A nanobody against an HMA domain from Polynucleobacter

A histidine stands out at this site, its ring projecting from a strand that runs beside a helix. The target is an HMA domain-containing protein from Polynucleobacter, possibly just one domain of it, and the binder is a nanobody of 122 residues. All structures and binding changes here are a computer model's predictions, and none has been observed in an experiment.

Target sequence: MNEIHLNVQDMESQACIKSITKALQDLHGVKSVHVDIQSGRVEITRTVDKSDDLIHALDAVGYPSSLDLDEQ

Starting nanobody: QVQLQESGGGSVQAGGSLTLSCAASGYISSNSEIGWFRQAPGKENEGVAAIVLESGSITYADSVKGRFTISRDNAKDTVYLRMNSLKPEDTAIYYCASYRFNPATRTARMYWGQGTQVTVSS

Predicted starting complex, target first:
């Protein structure tokens, strides 16, 4: 099981949590999502060690993001 | 961390019934919501039913109201989805999920299992 940490921009309200979760639920092997609105951090647990599809899915719904390399 | 294990999926004829189970392990806070969502091939995830553990408050999607019943067995940390009057449109992978939002820290945690297949033949 792999943990992927993203810094996500433009998280302003609780409503962003539903959009982020829905976008990630469809992606291969994603098993959990932890969202911290105040810090902009999103933590994903999944069965594969990939992040590019996560970042692209979030960008598509309006939440630009990048890997948090200090947490990898 | 929370682990969720679905079971009870299978194939049935239209009009039939199935009961899905979700066994939870690990710590689940009493203010958590546990529920079910489903994904049919080529479609978006659809929330089906959910129960808030502390209050017992239940919600259903309009598409399943009157046909599906969610329930909980606190002694075994198990949530059930009883599905009656099944239709071919109910064919999907069904996932158990838990959700908790902490308004004091503005954080959320969501987990879901591997899914269980339900197939309804006409």
């Amino acid at each position: 099981m792999n943990e992927i940490h993203l810094n996500v921009q433009d998280m302003e309200s609780q409503a962003c949590i539903k959009s982020i979760t829905k976008a990630l639920q469809d992606l291969h092997g994603v098993k959990s999502v932890h969202v911290d609105i105040q810090s902009g951090r999103v933590e994903i647990t999944r069965t594969v060690d990939k992040s590019d599809d996560l970042i692209h899915a979030l960008d598509a719904v309006g939440y630009p993001s990048s890997l948090d390399l200090d947490e990898q | 961390q929370v682990q969720l294990q679905e079971s009870g999926g299978g194939s049935v004829q239209a009009g039939g019934s199935l009961t899905l189970s979700c066994a939870a392990s690990g710590y689940i806070s009493s203010n958590s919501e546990i529920g079910w969502f489903r994904q049919a091939p080529g479609k978006e995830n659809e929330g089906v039913a959910a129960i808030v553990l502390e209050s017992g408050s239940i919600t259903y999607a309009d598409s399943v109201k009157g046909r599906f019943t969610i329930s909980r067995d606190n002694a075994k940390d198990t949530v059930y989805l009883r599905m009656n009057s099944l239709k071919p449109e109910d064919t999907a992978i069904y996932y158990c999920a838990s959700y908790r939002f902490n308004p004091a820290t503005r954080t959320a945690r969501m987990y879901w299992g591997q899914g269980t297949q339900v197939t309804v033949s006409s």

Residues are numbered sequentially along each chain, without an antibody numbering scheme. The model cannot place the starting nanobody on the target with confidence. Each round makes one mutation in the binder's CDR3 loop and is compared with the best design so far.

What does R109T do to affinity for the target?

Result: It raises predicted affinity greatly. The nanobody now settles into a defined position, with T109 hydrogen bonding to the target's H34. A long, charged arginine may have been hard to fit beside that ring, whereas threonine is compact, suits a strand and offers a hydroxyl close to the backbone. R109T is carried forward.

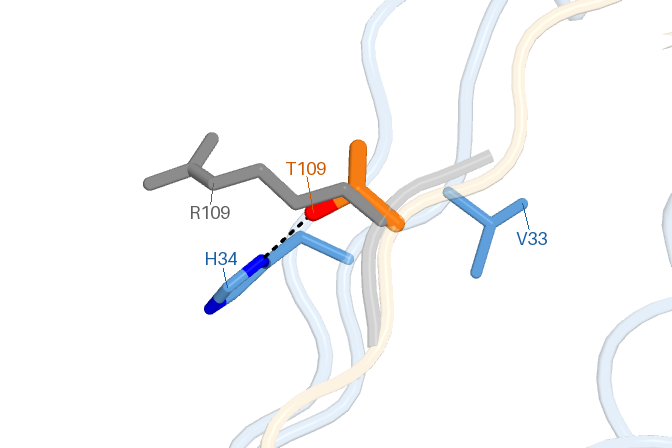
R109T beside the target's V33 and H34, with the old side chain gray, the new one orange and target residues blue. Here and below, any dashes link polar atoms that lie close in one sampled model; the text goes by what most predictions agree on, which may be fewer bonds.

Can I order A108P without worrying about losing binding?

Result: No, predicted binding drops sharply. A108 rests against the target's I17, and its backbone hydrogen bonds to H34 and to the backbone of V35. With proline, the model finds no reliable placement for the binder. Proline lacks a backbone NH and adds a rigid ring, either of which could disrupt this strand-like pairing. Alanine stays.

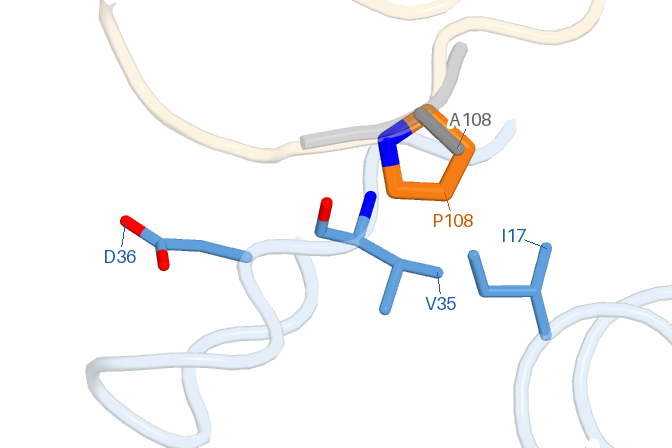
A108P laid onto the earlier design's pose, with the target's I17, V35 and D36.

Would M110T be a step backward for this binder?

Result: No, it is a predicted step forward. Threonine, like methionine, lies against the target's T21 and pairs backbone to backbone with V33. Elsewhere, the binder's W112 loses its hydrogen bond to the backbone of the target's Q25, so the contacts do not explain the gain. A short, polar side chain may simply sit more comfortably here. The best design so far is now R109T/M110T.

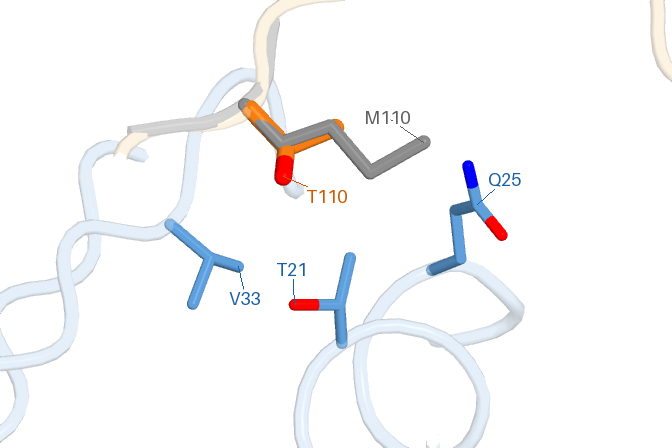
M110T with the target's T21, Q25 and V33.

How does F101L affect affinity?

Result: It reduces predicted affinity. F101 lies against Q14 and I17 on the target's helix, while leucine keeps only the contact with Q14. Leucine is still hydrophobic, but it appears too short to cover I17 as the phenyl ring does. The mutation is dropped.

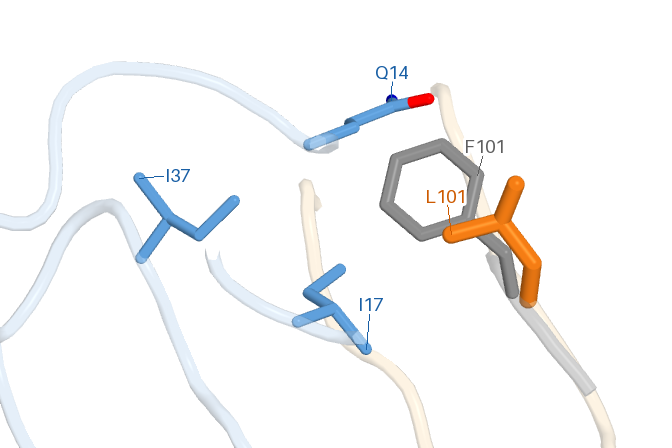
F101L with the target's Q14, I17 and I37.

Is F101I safe to order?

Result: No, binding is expected to fall steeply. Isoleucine loses the target's I17 and only grazes Q14. The binder's Y99 gains a hydrogen bond to the target's Q25, while the binder's R106 loses contact with the target's Q38. Branching close to the backbone may make isoleucine an even poorer substitute for a flat ring than leucine is. Phenylalanine stays.

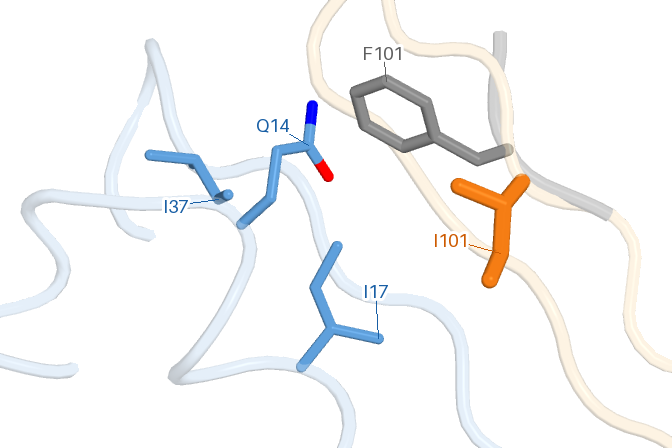
F101I with the target's Q14, I17 and I37.

Would Y99Q set the binder back?

Result: Yes, modelled binding worsens. Y99 only brushes the target's I17, and glutamine makes no consistent contact with the target at all. So light a touch hardly accounts for the loss, and the tyrosine ring may also help support the shape of CDR3. Y99 is retained.

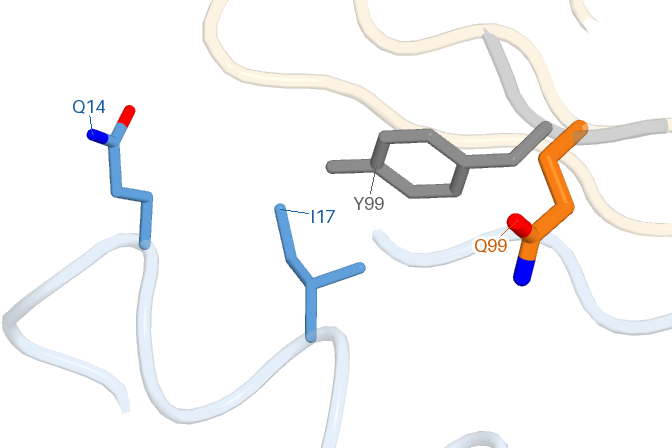
Y99Q with the target's Q14 and I17.

What happens to affinity with A108K?

Result: Predicted affinity falls a long way. Alanine's contact with the target's I17 and its backbone bonds to H34 and V35 give way to a complex the model cannot settle. Lysine has the backbone NH that proline lacks, so keeping that group is not enough. The likely trouble is a long, charged side chain in a tight, hydrophobic space between the target's helix and strand. A108K is set aside.

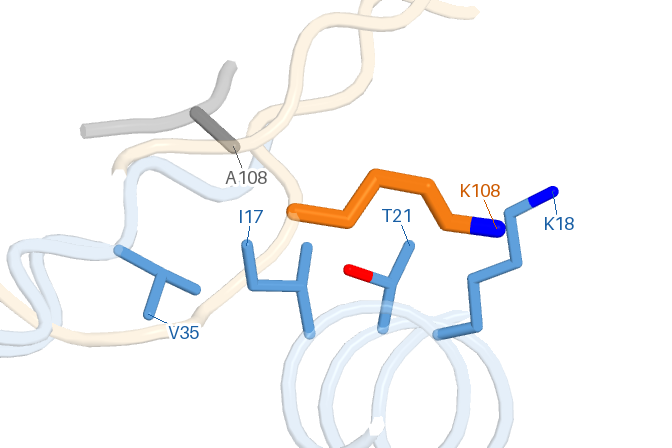
A108K laid onto the earlier design's pose, with the target's I17, K18, T21 and V35.

Can I order T107N and expect to keep binding?

Result: Yes, predicted binding holds about steady. Asparagine sits against the target's H34 and D36, just as threonine does. Both are small and polar, which seems adequate for this polar face of the strand. With no clear gain, T107 stays.

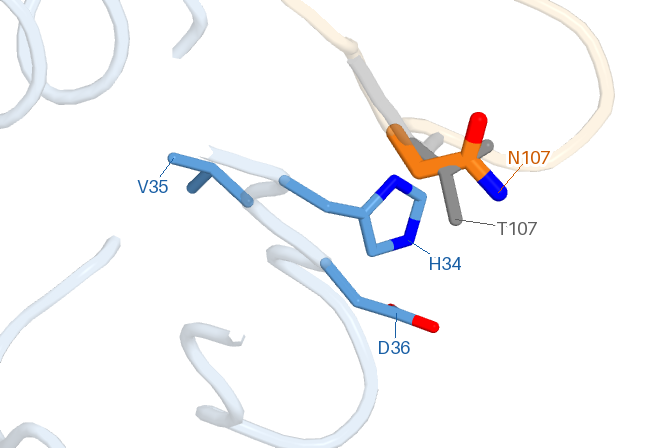
T107N with the target's H34, V35 and D36.

Is T109H a step backward?

Result: Yes, binding is predicted to weaken. Histidine keeps the hydrogen bond to the target's H34 and also presses against that residue, while the binder's R106 loses contact with the target's Q38. More contact with H34 therefore need not help. Together with the starting arginine, this suggests that bulk at position 109 hinders the loop from lying along the strand. Threonine is kept.

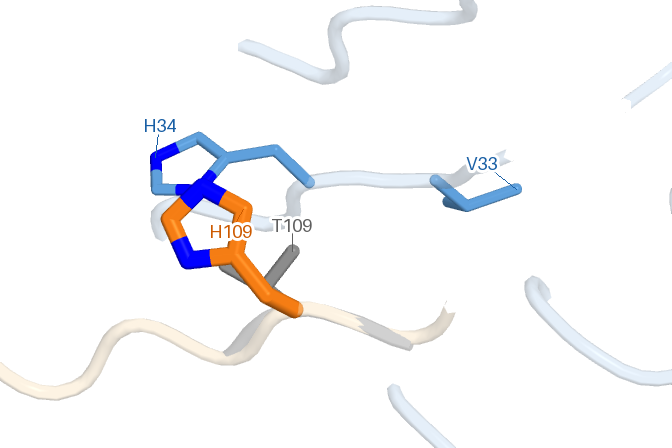
T109H with the target's V33 and H34.

What does T110G do to affinity?

Result: It greatly reduces predicted affinity. Glycine keeps the backbone bond to the target's V33 but has no side chain to meet T21. It also makes the backbone more flexible, which probably raises the cost of holding this stretch in a strand shape. The mutation is not carried forward.

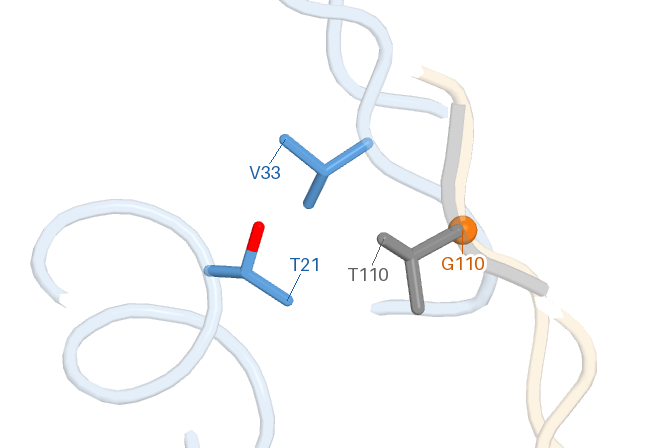
T110G with the target's T21 and V33.

Could I order F101D without giving up binding?

Result: No, the model expects binding to drop. Where phenylalanine covers the target's Q14 and I17, aspartate makes only glancing contact with Q14. A short, negatively charged side chain is a poor partner for the hydrocarbon surface of I17, which plausibly explains the loss. F101 remains.

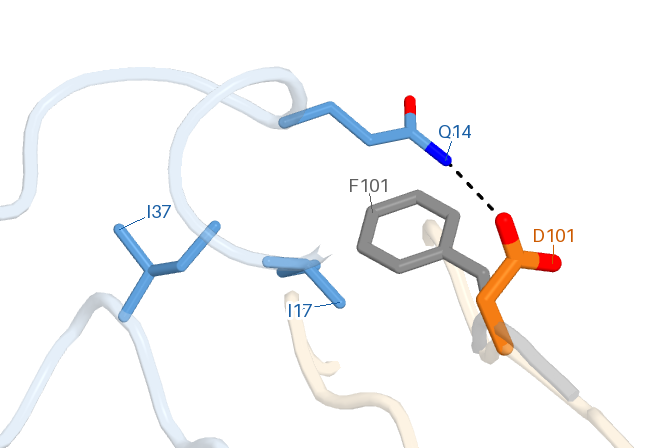
F101D with the target's Q14, I17 and I37.

Would T110S be a step backward?

Result: No, the prediction is more like standing still. Serine preserves the backbone bond to the target's V33, though the contact with T21 disappears, as does that between the binder's R106 and the target's Q38. Neither contact therefore looks essential. Glycine's large penalty more likely comes from flexibility or the missing hydroxyl than from losing T21 alone. The best design so far keeps T110.

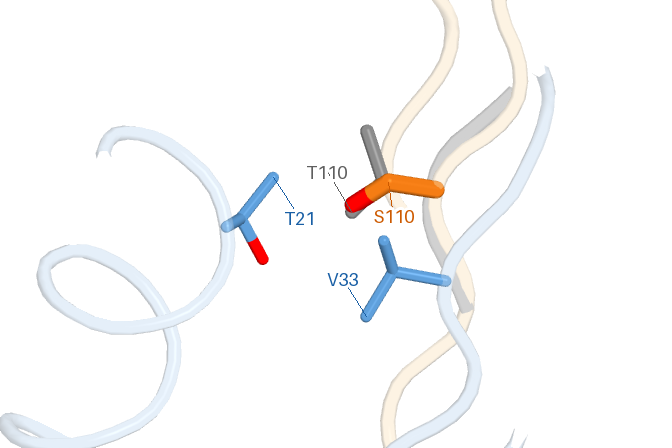
T110S with the target's T21 and V33.

How does affinity respond to A108R?

Result: It drops heavily in the prediction. Alanine fits against the target's I17 while its backbone bonds to H34 and V35, but with arginine the model cannot dock the nanobody convincingly. As with lysine, size is the probable obstacle, and the positive charge of the target's nearby K18 may add to it. Alanine stays.

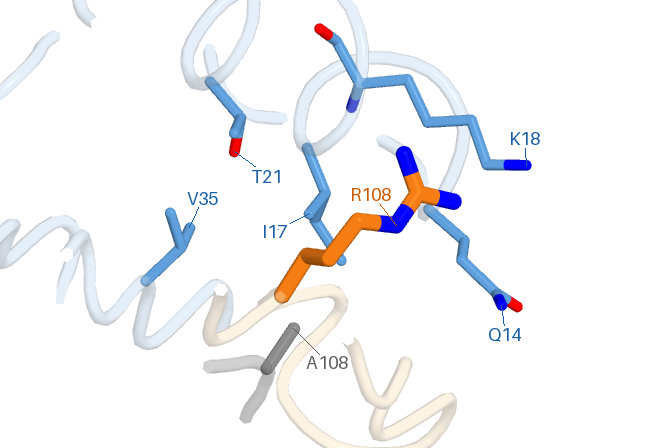
A108R laid onto the earlier design's pose, with the target's Q14, I17, K18, T21 and V35.

Can I order F101H without risking binding?

Result: No, computed binding declines. Histidine stays against the target's Q14 and adds a hydrogen bond to it, but loses phenylalanine's contact with I17. Leucine, isoleucine and aspartate also lose I17, so covering that residue seems to matter more than a polar bond to Q14. F101H is dropped.

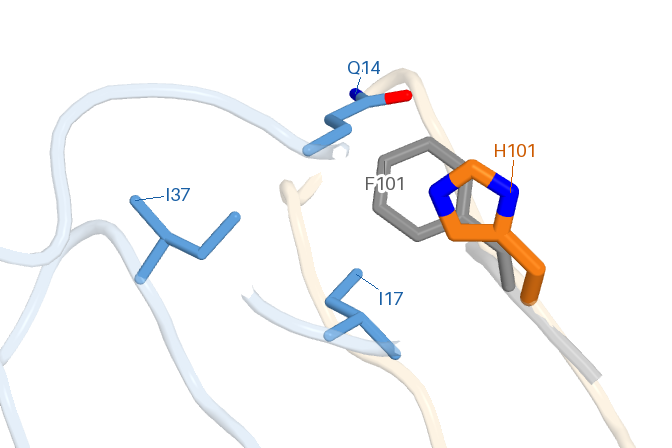
F101H with the target's Q14, I17 and I37.

Does T107A move the binder backward?

Result: No, predicted binding is about unchanged. Alanine still touches the target's D36 but no longer reaches H34. With asparagine also tolerated, position 107 appears to need neither threonine's hydroxyl nor its contact with H34. T107 is kept, since nothing is clearly gained.

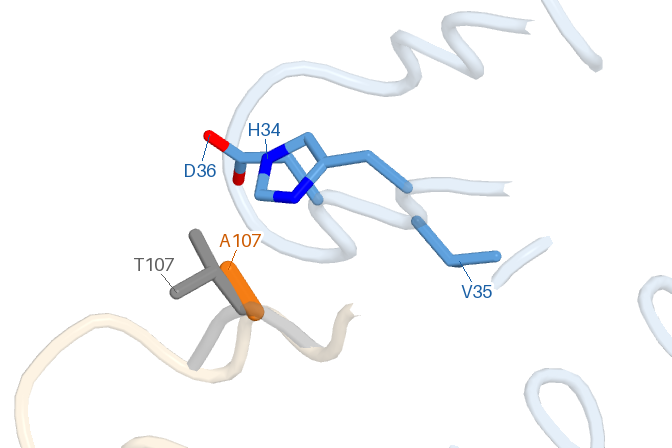
T107A with the target's H34, V35 and D36.

What does Y111V do to affinity?

Result: It raises predicted affinity. Tyrosine rests on the target's S32, whereas valine only skims K31 and S32, so the contacts offer no clear explanation. Valine favors a strand conformation and may steady the binder's backbone where it runs alongside the target's. Y111V is carried forward.

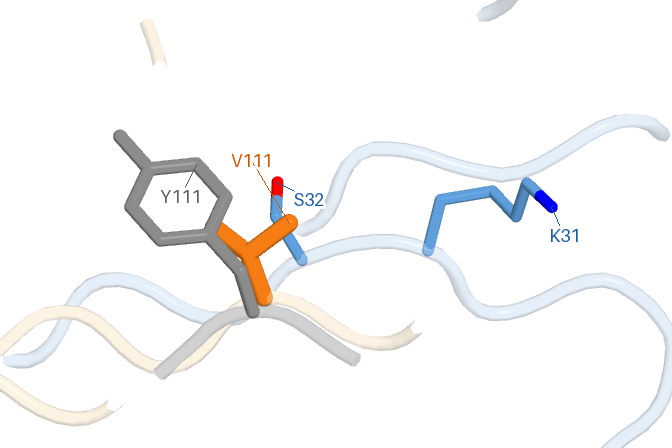
Y111V with the target's K31 and S32.

The best design overall is R109T/M110T/Y111V. It is predicted to bind far better than the starting nanobody, and the model has moderate confidence in its interface.

Final nanobody: QVQLQESGGGSVQAGGSLTLSCAASGYISSNSEIGWFRQAPGKENEGVAAIVLESGSITYADSVKGRFTISRDNAKDTVYLRMNSLKPEDTAIYYCASYRFNPATRTATTVWGQGTQVTVSS

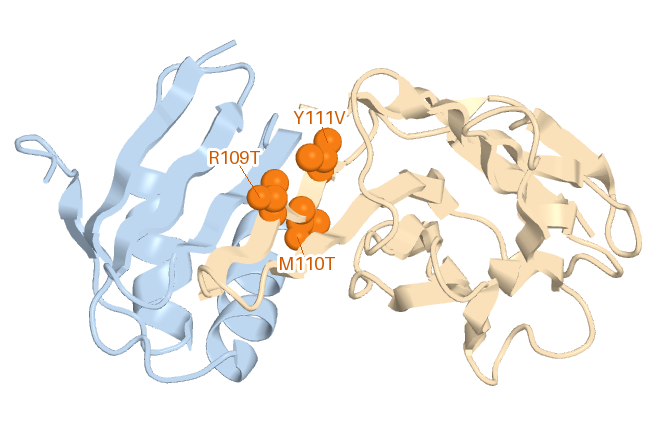
The whole final complex, with the target pale blue, the binder pale orange and the side chains that differ from the start as orange spheres.

What does this target want from a binder?

The predictions favor a binder that lays a strand alongside the target's own. The backbones of the binder's R106, A108, T110 and W112 hydrogen bond to those of the target's I37, V35, V33 and K31, respectively. In the framework, W112 also nestles among the target's T21, Q25 and K31 to V33, and the binder's N45 hydrogen bonds to the target's Q25 and D26. N45, R106 and W112 were never varied, so their side-chain preferences are untested.

Along that strand, the predictions favor compact side chains: alanine at 108 against the target's I17, threonine at 109 to bond with H34, threonine or serine at 110, and valine over tyrosine at 111. Position 107 accepts threonine, asparagine or alanine. Facing the target's helix, they favor aromatic rings, with phenylalanine at 101 spanning Q14 and I17 and tyrosine at 99. They argue against proline or long, charged residues at 108, bulk at 109, glycine at 110, glutamine at 99, and replacements at 101 that leave the target's I17 uncovered.